The target was the retrotransposon gag domain-containing protein of Didymodactylos carnosus.

Target sequence: MRTLFGASDSKLLRNISNWLTGSASDWYLQLSQAHRLPETWSQFKRLFLAHFRSPERVEALKIERSRCAQKENETAADFYQRYLGLNLEINPKSNEKQLKKYFMRKLRPALRLWVKGDPERMSIDEILKMAEKAEIELLYQRKEEVQRAMPER

Starting nanobody, numbered sequentially rather than by an antibody scheme: QVQLVESGGGLVQPGGSLRLSCVASGFTFSEYDGLVVGWFRQAPGKEREGLSLISTGSSGSTSYSDSVKGRFTISRDNAKNTVYLQMNSLKPEDTAVYYCVAYRYSGGDWKSYWGQGTQVTVSS

Predicted complex (target, then binder):
């Protein structure tokens, strides 16, 4: 909390507990009680990030990622954003090649007939355009089948 | 236990026709909304290739790869727990082992079940 007269890093850090909730508040109190609060905002950010990206959380997120596939009623673009969010939380500097490979493998089965290629040779934009084209083509095939399933005799 | 059993393969001359069947056991198509069943093939020395899929739900939506569109027709009979692949205008390039596959969405992912395969040979 800042005052009208400003605050040093020390004062700002002592007041930060007023804005923390849940497990962040508990962690801050543990540091304070152990006399391990950092002196600078930069040091506090580094400790905060290191603590809340624990190996246990990363492992839980990896399990969730392995169970994350495109739903039947979900567009490929919406699925990509959902999958990207998980992957970035696991590894903020994620390998784009690996991300593309997993994304292509986790598309719903009908799209996997159409969305093919070497992820090392394709951009994510190209993969998403291919998936969008495949979704449009499947809608056209659906319209043709309904028309043919109603014979005039 | 879930099983898929293919039948109807064999030797056929170019330009001929075959009808493959895939009978499912251990579950019924009507038990699961959104179950997707279909066909893949693998020729010697080549990668496995997806051919056609059909939804067993009320929509009956189908999908075809470009390589077989217009020549192959997928259909289903939910009462018989069976999916069919009618293959017309067969070419030597269609020679392969043909596999039935079922996909079920469960626990956030698509689980797959595969049959043992049936050989189709197109030769003069």

All structures and binding outcomes here were computed, not measured.

## Candidate 1: Y103->F

In the binder's CDR3, Y103 rested against target P109. For this binder, Y103->F was predicted to hinder binding. The variant could not be placed reliably, so although the missing hydroxyl may have mattered, the contacts did not show how.

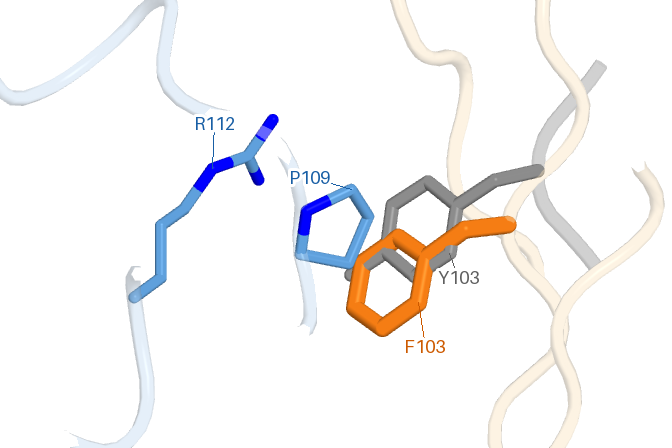
Y103->F beside target P109 and R112, with the old side chain gray, the new one orange and target residues blue. Only one of the repeated predictions is pictured each time, with dashes for its possible hydrogen bonds; the text counts only contacts that most of the models share.

## Candidate 2: W110->Y

CDR3's W110 hydrogen-bonded to the target's Q70 backbone and lay against E72, R108 and P109. The W110->Y variant was modelled to bind less strongly than the running best, still the starting design. Its placement was uncertain; tyrosine probably could not match the indole's breadth and bonding geometry.

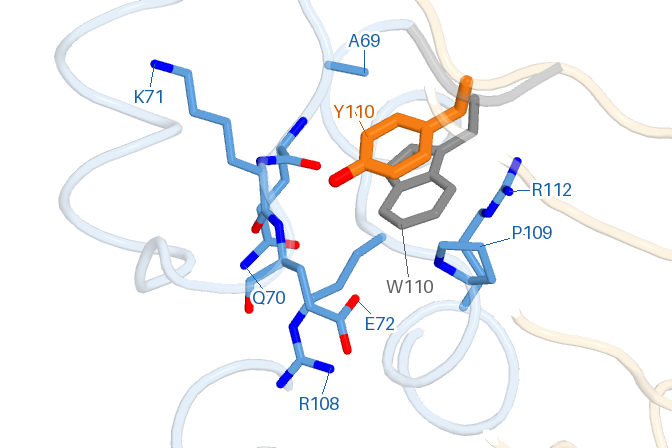
W110->Y laid onto the earlier pose, near target Q70, E72, R108 and P109.

## Candidate 3: W110->F

Phenylalanine next replaced the same tryptophan, removing the donor to target Q70. W110->F made predicted binding weaker. No dependable pose emerged, but the two swaps suggested that an aromatic ring alone was insufficient here.

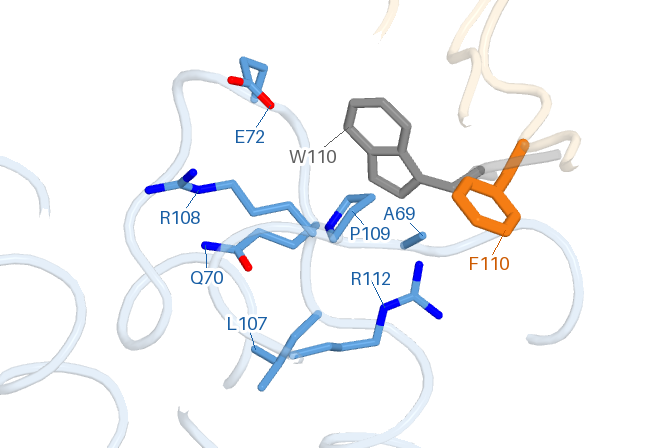
W110->F laid onto the earlier pose, near target Q70, R108 and P109.

## Candidate 4: Y103->W

This swap enlarged the CDR3 ring touching target P109. The binder with Y103->W was expected to bind less avidly than the running best. Its pose was unresolved. With phenylalanine also disfavored, the position perhaps needed both tyrosine's size and its hydroxyl.

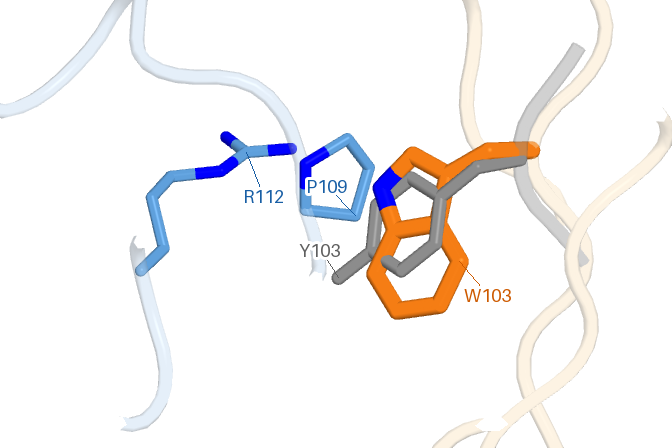
Y103->W laid onto the earlier pose, beside target P109 and R112.

## Candidate 5: G108->Q

CDR3's G108 shared a backbone-to-backbone hydrogen bond with target A69. G108->Q pushed predicted binding downward. There was no trustworthy pose, though such a close backbone approach may have required glycine's flexibility or small size.

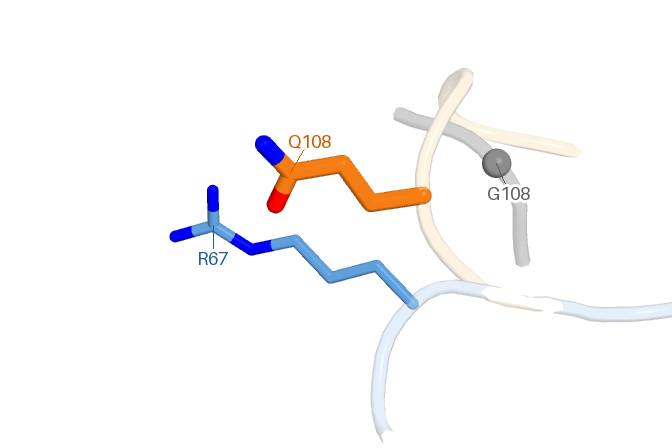
G108->Q laid onto the earlier pose, near target R67.

## Candidate 6: T62->Y

In CDR2, T62 touched and hydrogen-bonded to E145 on a target helix. T62->Y helped modelled binding and was carried forward. Tyrosine lost the hydrogen bond but still leaned on E145, while binder S63 gained contact with target W114. Better packing plausibly outweighed the lost bond.

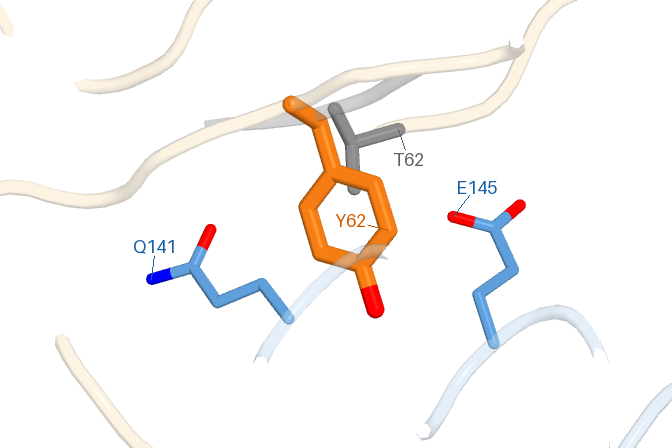
T62->Y beside target Q141 and E145.

## Candidate 7: G60->K

CDR2's G60 only grazed target E145. The G60->K variant was predicted to bind about as strongly as the running best and was not kept. Lysine met target R142 in a shifted pose. Binder F40, Y62 and Y64 gained contacts with target L113, L138 and the A110 backbone, respectively, while Y62 left E145 and binder S63 left target W114. Gains and losses apparently cancelled.

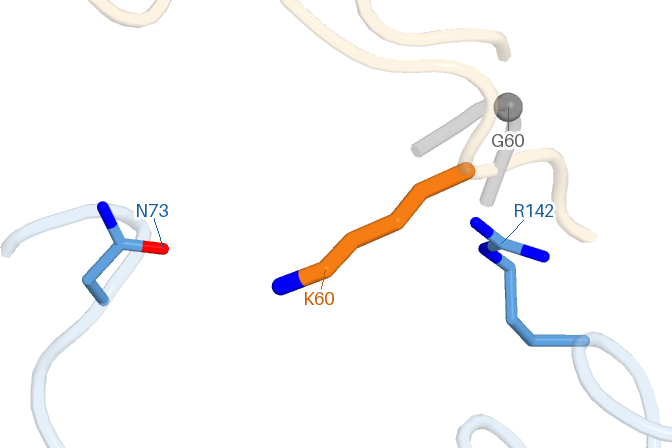
G60->K beside target N73 and R142.

## Candidate 8: S59->N

Also in CDR2, S59 brushed target R142. S59->N made essentially no difference to computed binding and was set aside. Asparagine scarcely reached target E145. Binder F40 and Y64 met target L113, binder Y62 traded target E145 for L138, and binder S63 lost target W114, seemingly another even exchange.

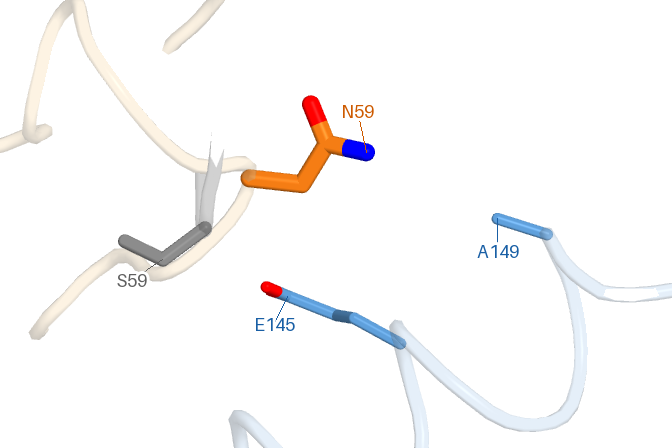
S59->N near target E145 and A149, with the old binder laid onto the new pose.

## Candidate 9: L53->F

CDR2's L53 nestled against target P109 and L113, a nonpolar helical patch. With L53->F, the binder was expected to bind far less avidly than the running best. No convincing pose was found; the rigid ring was probably too bulky for leucine's space.

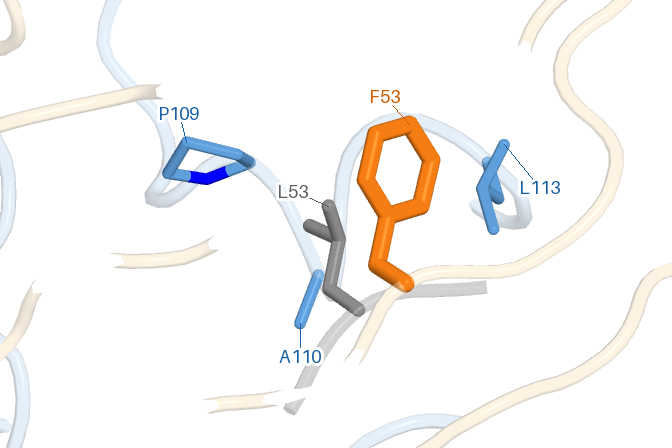
L53->F beside target P109, A110 and L113.

## Candidate 10: Y105->D

CDR3's Y105 lay across target loop residues A69 and K71 and hydrogen-bonded to the A69 backbone. Y105->D pushed predicted binding sharply downward. The new arrangement was uncertain, but a short, charged aspartate presumably replaced neither the ring's packing nor its hydroxyl.

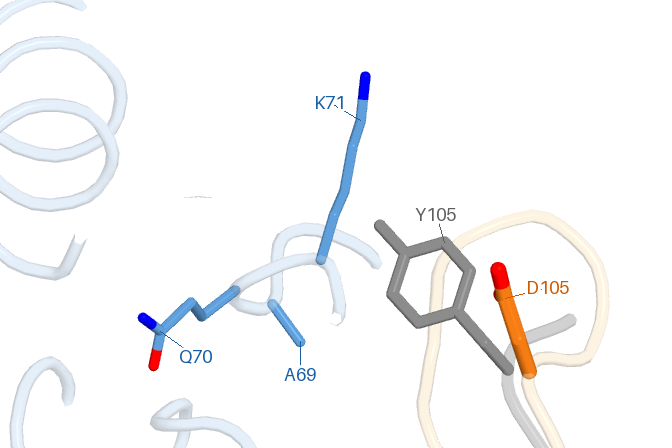
Y105->D laid onto the earlier pose, beside target A69, Q70 and K71.

## Candidate 11: V36->E

In CDR1, V36 made only glancing contact with target E72 and P109. V36->E was predicted to help binding and joined the running best. Glutamate formed a salt bridge with target R108, packed against P109 and hydrogen-bonded to the A110 backbone. Its reach and charge likely engaged polar partners that valine could not.

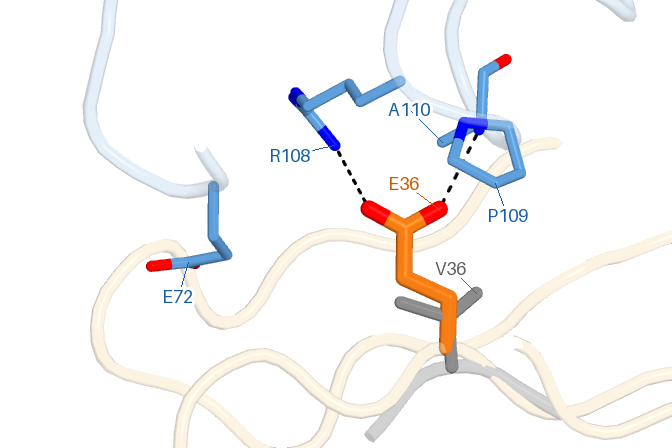
V36->E among target E72, R108, P109 and A110.

## Candidate 12: W110->F

This CDR3 swap returned in the updated binder, again removing the indole that had bonded to target Q70. The variant was modelled to bind far less strongly than the running best. It had no reliable pose, and the gains elsewhere apparently could not substitute for tryptophan.

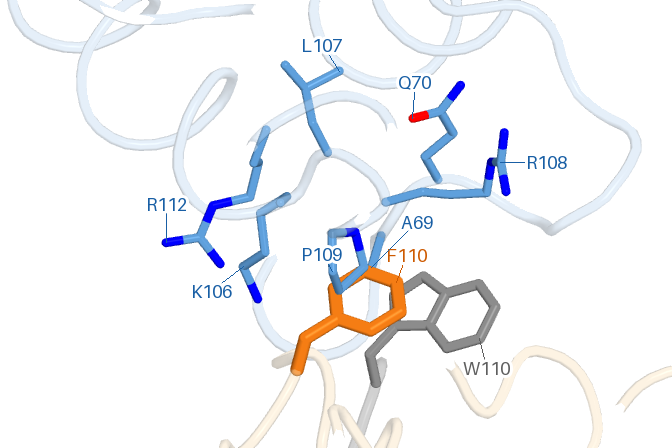
W110->F near target Q70, R108 and P109.

## Candidate 13: Y103->K

A flexible, positive side chain replaced the CDR3 ring on target P109. Y103->K made predicted binding weaker. Lysine still touched P109, but the pose moved, separating binder Y62 from target E145 and breaking the salt bridge from framework K69 to target E137. Tyrosine may have helped orient the whole binder.

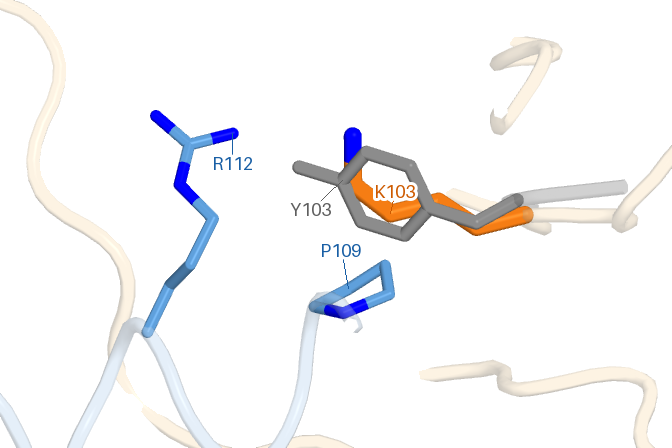
Y103->K beside target P109 and R112.

## Candidate 14: Y62->N

CDR2's Y62 now rested on target Q141 and E145. The binder with Y62->N was expected to bind about as avidly as the running best, and tyrosine stayed. Asparagine only skimmed target L138, Q141 and E145, suggesting that the ring's packing was dispensable.

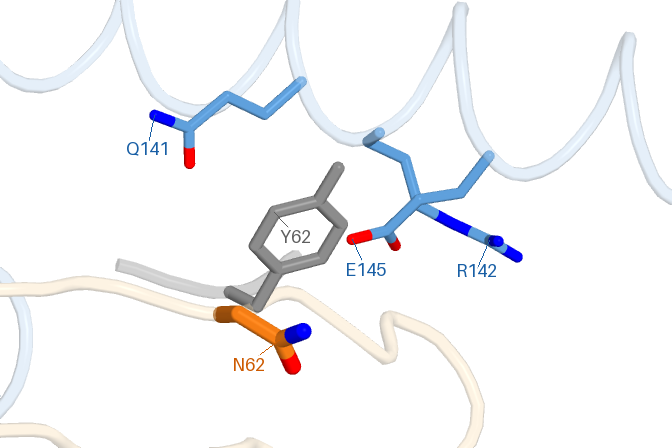
Y62->N beside target Q141, R142 and E145.

## Candidate 15: Y62->T

This swap restored threonine in place of the ring on target Q141 and E145. Y62->T pushed computed binding downward. Threonine made the same faint contacts as asparagine, so these did not explain the difference. Its branching near the backbone may have suited CDR2 less well.

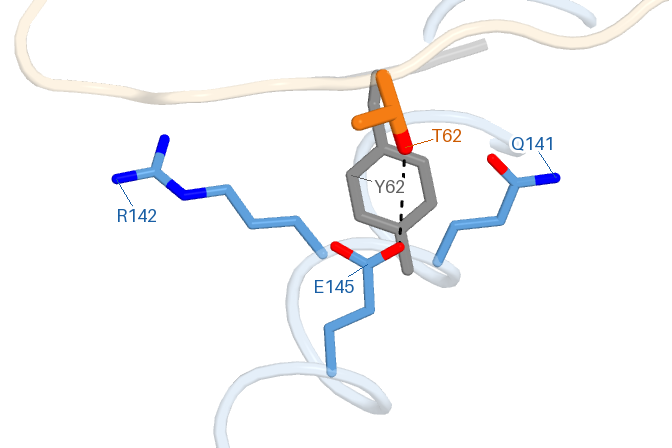
Y62->T beside target Q141, R142 and E145.

## Candidate 16: K111->D

CDR3's K111 had no consistent partner on the target. K111->D helped predicted binding and was kept. Aspartate formed a salt bridge with target R67, which also gained hydrogen bonds to the backbones of binder S106 and G107 and packing with binder D109. Reversing the charge probably let this arginine settle against the loop.

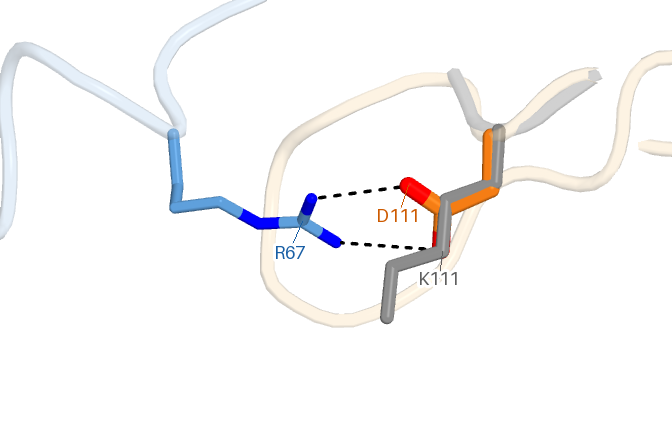
K111->D beside target R67.

## Candidate 17: D109->T

CDR3's D109 touched target R67, A69 and K106, forming a salt bridge with the lysine. The D109->T variant was predicted to bind less strongly than the running best. Threonine retained only the R67 contact, and binder S106 and D111 lost their bonds to that arginine. Aspartate seemingly steadied the surrounding network.

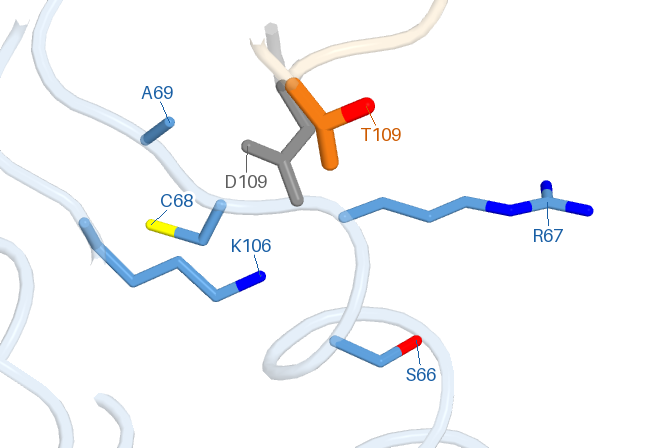
D109->T near target R67, A69 and K106.

## Candidate 18: S106->N

CDR3's S106 hydrogen-bonded through its backbone to target R67. S106->N made modelled binding weaker. Asparagine found no lasting partner, binder G107 and D109 released R67, and binder Y105 lost its hydrogen bond to target A69. Binder D33 also approached the like-charged target E72. The larger side chain may have distorted the loop.

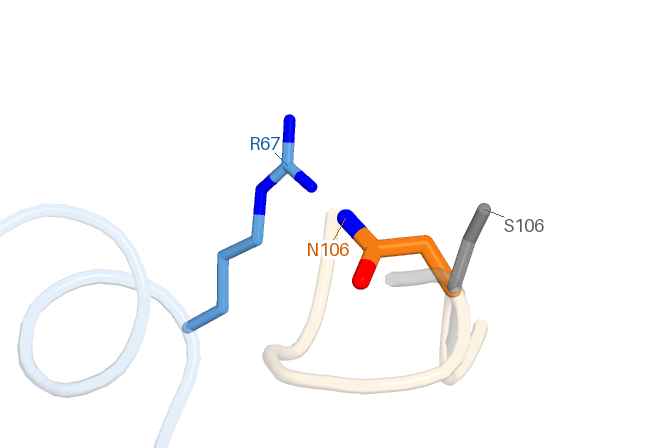
S106->N beside target R67.

## The resulting binder

The best design overall carried V36->E/T62->Y/K111->D. It was predicted to bind far better than the start, with moderate confidence in its modelled interface.

Final sequence: QVQLVESGGGLVQPGGSLRLSCVASGFTFSEYDGLEVGWFRQAPGKEREGLSLISTGSSGSYSYSDSVKGRFTISRDNAKNTVYLQMNSLKPEDTAVYYCVAYRYSGGDWDSYWGQGTQVTVSS

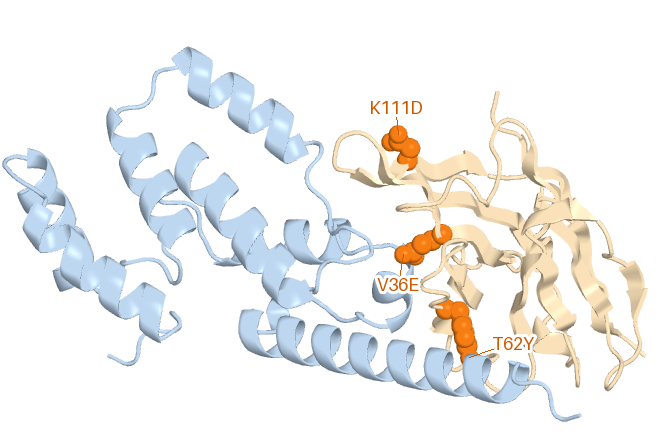
The final complex, with the target pale blue, the binder pale orange and side chains differing from the start as orange spheres.

## What the target wanted

Along the target's R67 to E72 loop, the predictions favored a CDR3 with tryptophan at 110 and tyrosine at 105, each combining packing with a hydrogen bond to the target backbone, and small residues at 106 and 108. Around target P109, they favored leucine at binder position 53 and tyrosine at 103.

Acidic side chains were preferred at binder positions 36, 109 and 111, facing target R108, K106 and R67, respectively. CDR2 was more forgiving near the target's E145 helix, tolerating the swaps at 59 and 60 and accepting tyrosine or asparagine over threonine at 62.

The predictions argued most strongly against putting phenylalanine at binder position 53, replacing the Y105 ring with a short acid, or shrinking W110.